Interviewer: A lone tryptophan sits in a loop at the binding site of our target, a cystatin domain-containing protein from Dovyalis caffra.

The target's sequence is: MTVMMVDAVLPGWTPIEDLKDKHVVDIANFAITEYNKEAQAKLELDCVVKGDSLQVKTGALYRLVLAVKEEPDKKYVTGVYESLNNFKTLVYFDPDEVN

The starting minibinder, 94 residues long, is: EEEEEKLEIEIDRVRNNPNYERYLVLARDKGNVVAIGVIELQKDDKKPKIKIFVITGGKPVEVIYEFDNVEEFEFKSEEEFIELVKKILEEEEQ

Folding the sequences together gives this model.
């Protein structure tokens, strides 16, 4: 068997097992903070409902479904990129519309 | 014809309502994600816009393109995303 030094062929999306992990919650709060600034909103995180992550060469992309305190029956979806240097970028933040 | 590196494009719809669509776009080179982008389509606008948000190794580069119609958007937005990613990757060589 020959094992070459292969650059990681990054897998598909990996479910996040611990949705209450501090880092995951920090990502969610970052997303809400950025959305609040852009939309002049005042959302407050209730919890992360579910999510997954994708490892890339330059960092990680997180996709999260969030519940917020002021709208308990409404969910939001967000994508956040975090670089290896821990810089975070809001990729998208939208109402979770159906299904 | 010259051999060229071909990026694989993955598109996921993350928002869809009567007025608006948003897509997450990934560019892969040999299975590795080299760029992440967002495509935004205003459905009741006659000039759809794409906002491309490219992450290749540093801080994001954001570019906005406008198109004349939805059909042109679907075809040219992928090509323009690919071209932007290739340009950014070439500049990172330096």
């Amino acid at each position: 068997m020959t094992v070459m030094m292969v650059d990681a062929v990054l897998p598909g999306w990996t479910p996040i097992e611990d949705l209450k992990d501090k880092h995951v919650v920090d990502i969610a709060n970052f997303a809400i903070t950025e959305y609040n600034k852009e939309a002049q909103a005042k959302l407050e995180l209730d919890c992360v409902v579910k999510g997954d992550s994708l490892q890339v060469k330059t960092g990680a992309l997180y996709r999260l479904v969030l519940a917020v305190k002021e709208e308990p029956d409404k969910k939001y979806v967000t994508g956040v990129y975090e670089s290896l240097n821990n810089f975070k970028t809001l990729v998208y933040f939208d109402p979770d519309e159906v299904n | 014809e010259e051999e060229e590196e071909k990026l694989e494009i993955e598109i996921d719809r993350v928002r869809n309502n009567p007025n608006y669509e948003r897509y997450l776009v990934l560019a892969r080179d040999k299975g590795n994600v080299v760029a992440i982008g967002v495509i935004e389509l205003q459905k009741d606008d006659k000039k759809p816009k794409i906002k491309i948000f490219v992450i290749t190794g540093g801080k994001p580069v954001e570019v906005i393109y406008e198109f004349d119609n939805v059909e042109e958007f679907e075809f040219k937005s992928e090509e323009e995303f690919i071209e932007l990613v290739k340009k950014i990757l070439e500049e990172e060589e330096q």

How do they meet?

Designer: Every structure here is computed, and every outcome is a prediction from a modelled interface rather than a measurement. The binder lays its strands against a largely hydrophobic surface. Its V14 and L24 meet target Y92, with L24 also reaching the tryptophan, W13. Binder V33, I36, V38, F53 and I55 together cover target V56, L61, Y81, T89 and V91. Salt bridges join binder D12 to target R63, binder R15 to target D94 and E97, and binder R22 to D94 too. Each step is compared with the parent, the best design so far.

Interviewer: What does N32→R + I36→L do in the binder's third strand?

Designer: It ranks far worse. In the parent, N32 has no lasting contact and I36 rests against target L61. The variant has no reliable bound position, so there are no new contacts to interpret, and neither mutation can be singled out.

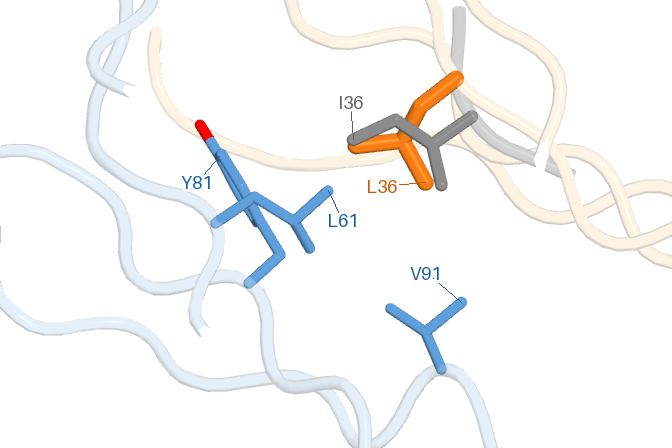
Binder I36→L near target L61, Y81 and V91, with the old side chain gray, the new one orange and target residues blue. Each close-up shows one of several predicted models, with close polar atoms joined by dashes; a bond that most other predictions lack is treated as absent in the text.

Interviewer: And I55→L, in the loop after the fourth strand?

Designer: The predicted effect is positive, and this becomes the parent. Isoleucine touches target Y81, whereas leucine reaches both Y81 and T58. Binder P60 also gains contact with target F87. Moving the branch one carbon farther from the backbone may let the same hydrophobic bulk fit better.

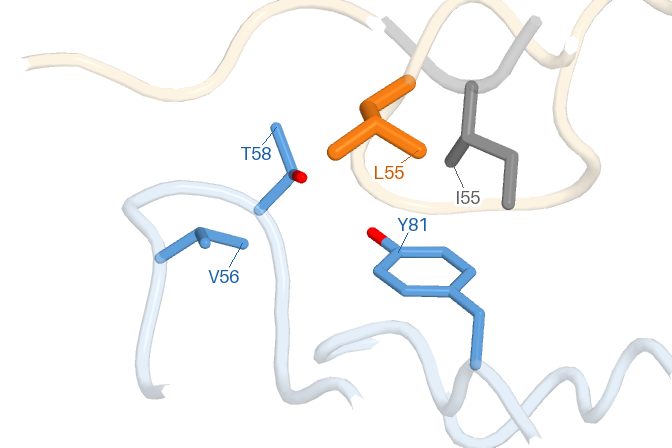
Binder I55→L with target V56, T58 and Y81.

Interviewer: What about its neighbor, T56→Q?

Designer: By the model, that is far less likely to bind. Glutamine keeps the backbone hydrogen bond to target Y81, but binder R15 loses its salt bridge to target D94, and binder L24 and L26 leave target Y92 and W13, respectively. A change in this loop may disturb how the whole sheet sits.

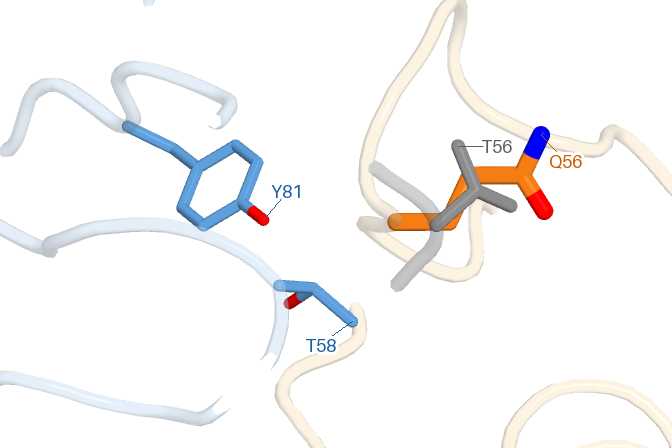
Binder T56→Q beside target T58 and Y81.

Interviewer: How does P60→K fare, farther along the loop?

Designer: It ranks worse. Proline lies against the rings of target Y81 and F87, while lysine only grazes T89. The binder shifts: its L24 gains target L61, but its N32 and K59 lose target K57 and F87. Proline's compact, rigid ring probably suits this aromatic patch better than a flexible, charged chain.

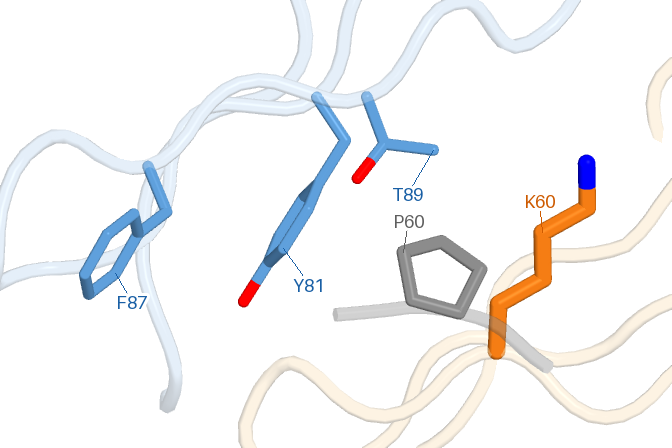
Binder P60→K with target Y81, F87 and T89.

Interviewer: What happens with T56→V?

Designer: The predicted effect is strongly negative. Valine has threonine's shape without its hydroxyl, and the backbone hydrogen bond to target Y81 disappears. So do contacts with target F87 and E97 and the R15 bridge to D94, although binder L24 gains target L61. Since polar glutamine also ranks far worse, threonine's shape and hydroxyl may both matter.

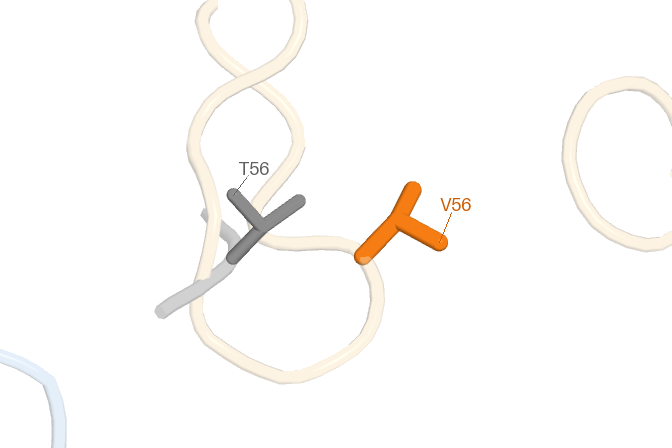
Binder T56→V, with the old binder laid onto the new pose and no target residue close enough to draw.

Interviewer: And I9→V, in the first strand?

Designer: It ranks about the same, so the parent stays. Neither side chain holds a contact with the target, which may explain the tolerance. Elsewhere, binder R15 gains a hydrogen bond to the backbone of target P95, while contacts with target E97 and W13 drop away.

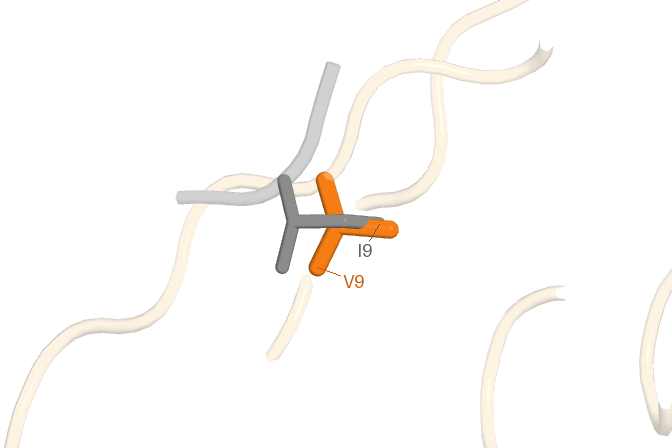
Binder I9→V, with no target residue near enough to show.

Interviewer: Next door, what does E10→L do?

Designer: The model makes it less likely to bind. Glutamate just brushes target W13, and leucine settles against target P11. However, binder R15 loses its bridge to target D94, and binder N17 and L24 lose target E97 and Y92. The new hydrophobic contact apparently does not repay those losses.

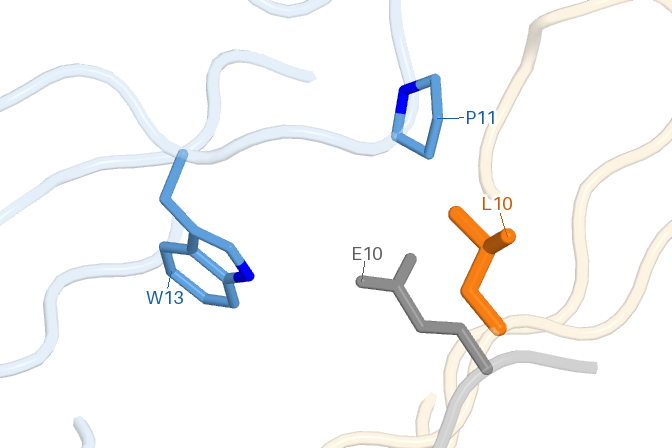
Binder E10→L near target P11 and W13.

Interviewer: How about R22→E + K59→R, in the second strand and a loop?

Designer: The predicted effect is roughly neutral, and the pair is not kept. Binder R22 lies against target Y92 and forms a salt bridge with D94; glutamate instead puts a negative charge beside that aspartate. Either residue at binder position 59 touches target F87. The contacts do not explain why the charge reversal is tolerated, and compensation between the mutations remains possible.

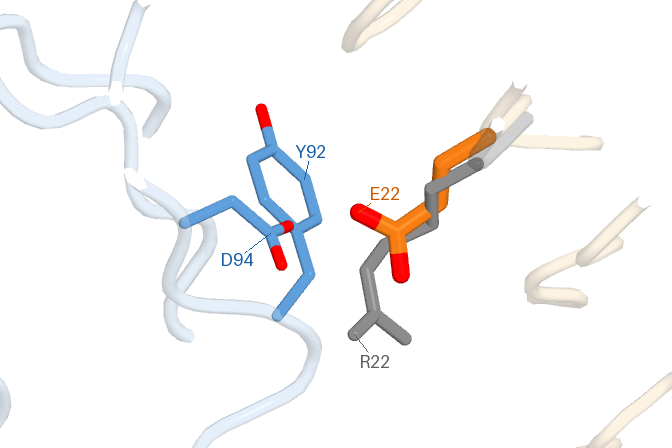
Binder R22→E with target Y92 and D94.

Interviewer: What comes of F53→M + L55→W, in the fourth strand and the following loop?

Designer: That step ranks far worse. In the parent, F53 covers target T89 and V91, and L55 meets target T58 and Y81. The variant cannot be placed on the target with confidence. Tryptophan may be too bulky, or the phenylalanine ring may be missed, but the pair cannot tell us which.

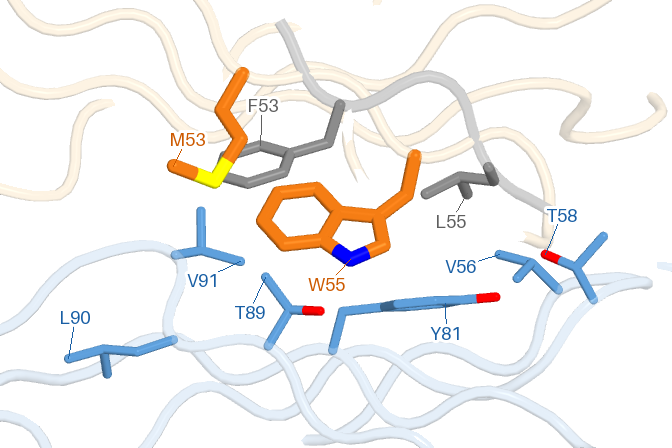
Binder F53→M + L55→W laid onto the earlier design's pose, with target V56, T58, Y81, T89, L90 and V91.

Interviewer: And L55→F + T56→D, side by side in that loop?

Designer: Binding is far less likely, by the model. Phenylalanine retains leucine's partners, target T58 and Y81, but aspartate loses the backbone hydrogen bond to Y81 and only skims T58. The other replacements of T56 make aspartate the likelier cause, though this step does not isolate it.

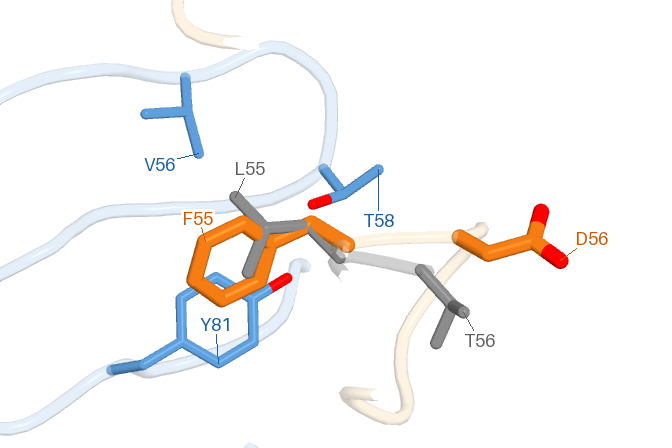
Binder L55→F + T56→D beside target V56, T58 and Y81.

Interviewer: What does R13→K + N16→D do in the first strand?

Designer: It ranks better, and both mutations carry forward. Position 13 has no stable target contact before or after, while position 16 goes from brushing target E97 to brushing E97 and V98. The clearer changes are nearby: binder R15 trades its salt bridge with target D94 for one with D96, binder Y20 gains D94, and binder N17 loses E97. The benefit may be indirect, and neither mutation can take sole credit.

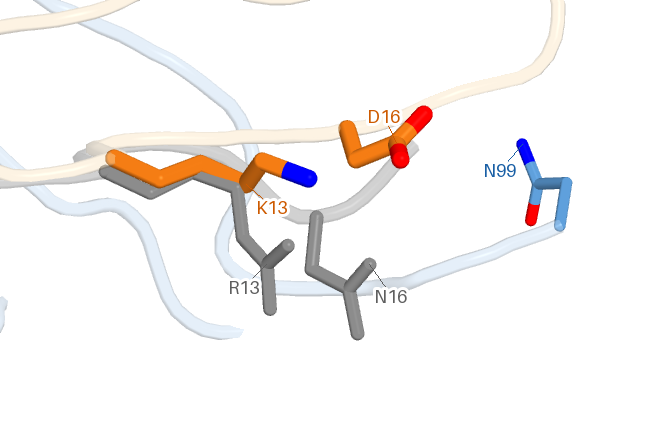
Binder R13→K + N16→D with target N99.

Interviewer: How does L26→R fare in the second strand?

Designer: It has a large negative predicted effect. Leucine rests on target W13, and with arginine no dependable complex emerges. A long, charged side chain is probably hard to accommodate among the tryptophan and its hydrophobic neighbors.

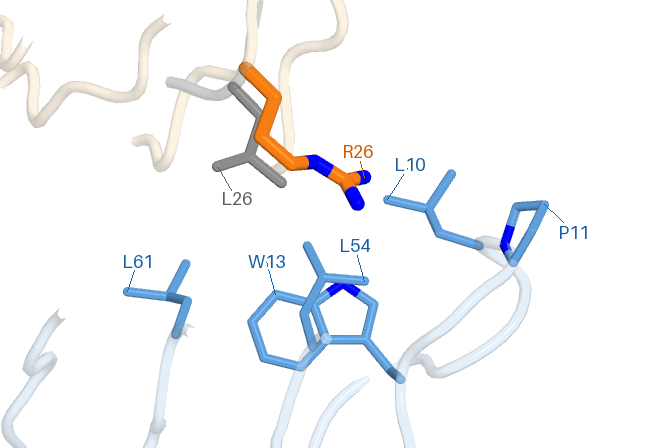
Binder L26→R with target L10, P11, W13, L54 and L61.

Interviewer: And R15→N, back in the first strand?

Designer: By the model it is more likely to bind, and it becomes the parent. Asparagine gives up arginine's salt bridge to target D96, keeps the D94 contact and the hydrogen bond to the P95 backbone, and adds V77. Binder D16 and K43 now hydrogen-bond to target N99, and binder P18 meets target E97. The shorter side chain may let the target's tail settle closer, outweighing the loss of the bridge to target R63 and of the L24 and L26 contacts with target Y92 and W13.

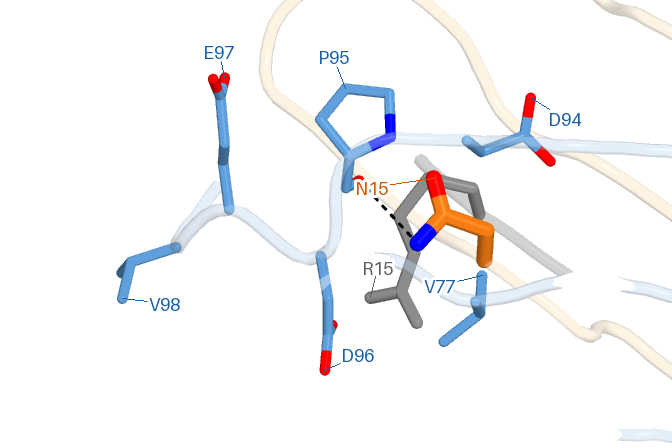
Binder R15→N among target V77, D94, P95, D96, E97 and V98.

Interviewer: What about N32→E, in the third strand?

Designer: The ranking is essentially unchanged, and the parent stays. Both residues lie against target K57, and glutamate forms no salt bridge there despite the opposite charge. The bridge from binder D12 to target R63 returns, without evident benefit.

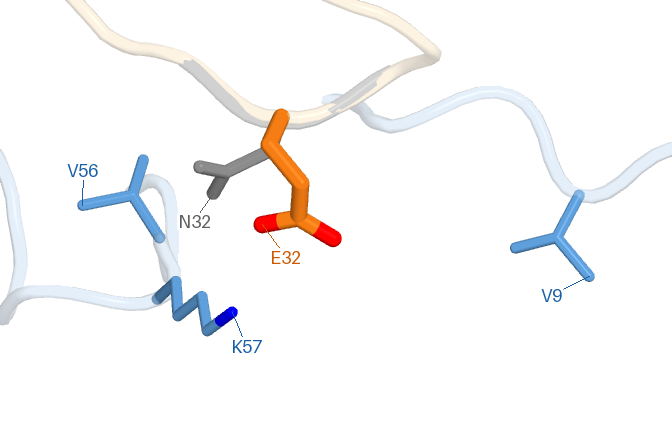
Binder N32→E near target V9, V56 and K57.

Interviewer: What happens with K43→Q, in the loop after that strand?

Designer: It ranks far worse. Lysine hydrogen-bonds to target N99, whereas glutamine finds no lasting partner. Binder D16 also loses N99, and binder N15 loses target V77 and the P95 backbone. Lysine's reach and positive charge may help hold the acidic tail where these residues can meet it.

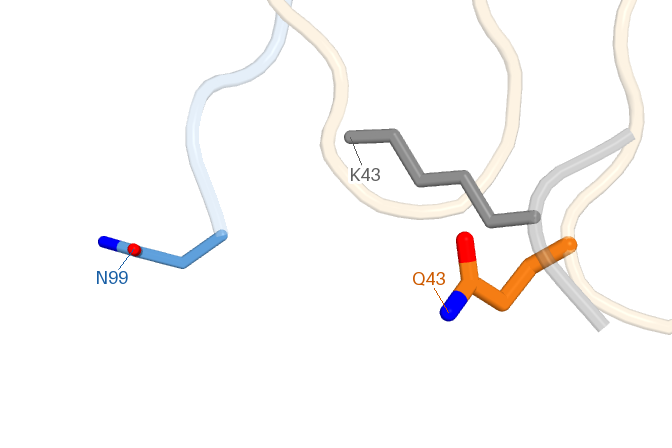
Binder K43→Q with target N99.

Interviewer: And N17→G, at the end of the first strand?

Designer: The predicted effect is negative. Asparagine lightly touches target D94, P95, E97 and N99, while glycine brushes only E97. Binder K43 loses its bond to N99 and binder R22 no longer rests against D94, although the bridge to target R63 returns. Glycine's flexibility may loosen the segment facing the tail.

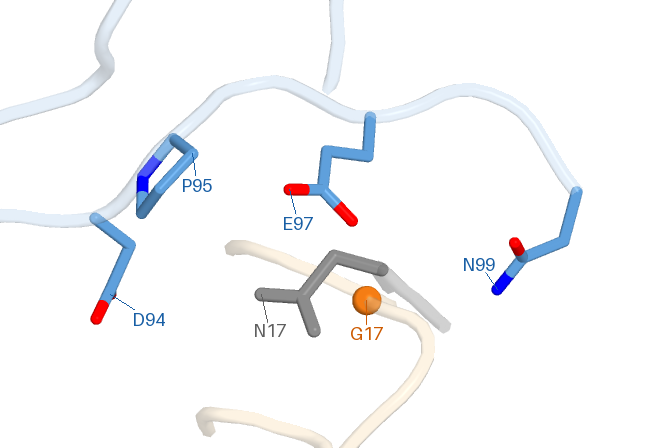
Binder N17→G near target D94, P95, E97 and N99.

Interviewer: How does D16→A + K43→F fare?

Designer: The model rates it less likely to bind. Neither new side chain can form a hydrogen bond, and the bonds to target N99 vanish. Alanine only grazes target E97 and V98, and phenylalanine makes no persistent contact. Binder N15 and P18 lose target V77 and E97, though binder L24 regains target Y92. The tail seems to prefer polar partners, but each mutation's share is unknown.

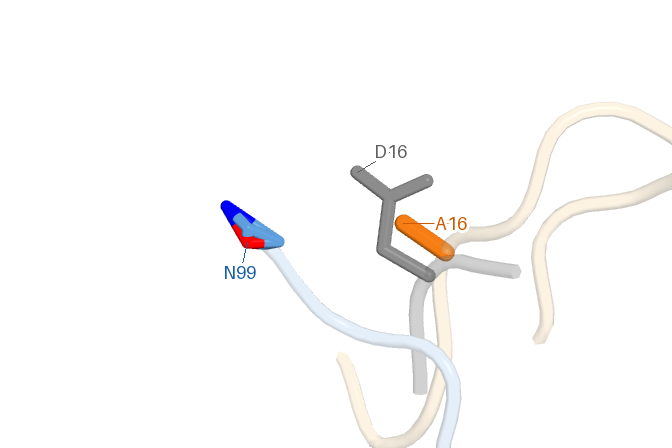
Binder D16→A with target N99.

Interviewer: What does N15→E do?

Designer: It ranks far worse. Glutamate still touches target D94, but loses V77 and the hydrogen bond to the P95 backbone, and sits close to negatively charged D96. Binder D16 and K43 also lose target N99. Charge repulsion plausibly pushes the tail away, a problem neither arginine nor asparagine poses.

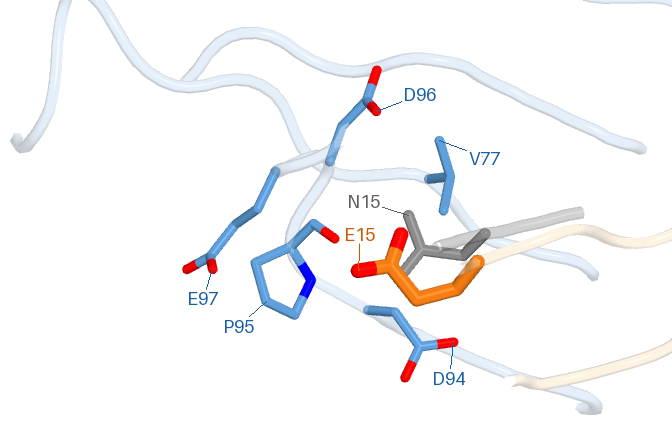
Binder N15→E among target V77, D94, P95, D96 and E97.

Interviewer: Which design is best overall?

Designer: The one carrying R13→K + R15→N + N16→D + I55→L. It ranks far better than the start, and its interface is predicted with confidence.

Its sequence is: EEEEEKLEIEIDKVNDNPNYERYLVLARDKGNVVAIGVIELQKDDKKPKIKIFVLTGGKPVEVIYEFDNVEEFEFKSEEEFIELVKKILEEEEQ

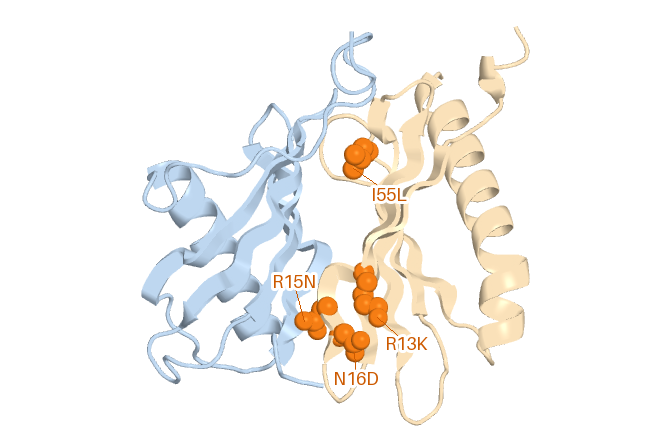
The whole final complex, with the target pale blue, the binder pale orange and side chains that differ from the start as orange spheres.

Interviewer: So what does this target want from a binder?

Designer: The predictions favor a hydrophobic face with a polar edge. Binder V14, L24, V33, I36, V38 and F53 form that face, covering target W13, V56, L61, Y81, T89, V91 and Y92, although none is mutated alone. In the binder loop beside target T58, Y81 and F87, they favor leucine at 55, threonine at 56 and proline at 60.

At the target's acidic tail, they favor hydrogen bonding: a neutral asparagine at binder position 15 for the P95 backbone, and aspartate at 16 with lysine at 43 for N99. Individual salt bridges appear more dispensable.

They disfavor arginine at binder position 26 beside the tryptophan, negative charge at 15, leucine at 10, glycine at 17, and stripping N99 of its polar partners. Aromatics at 55 and the changes at 36 and 53 also call for caution, though that evidence comes only from paired mutations.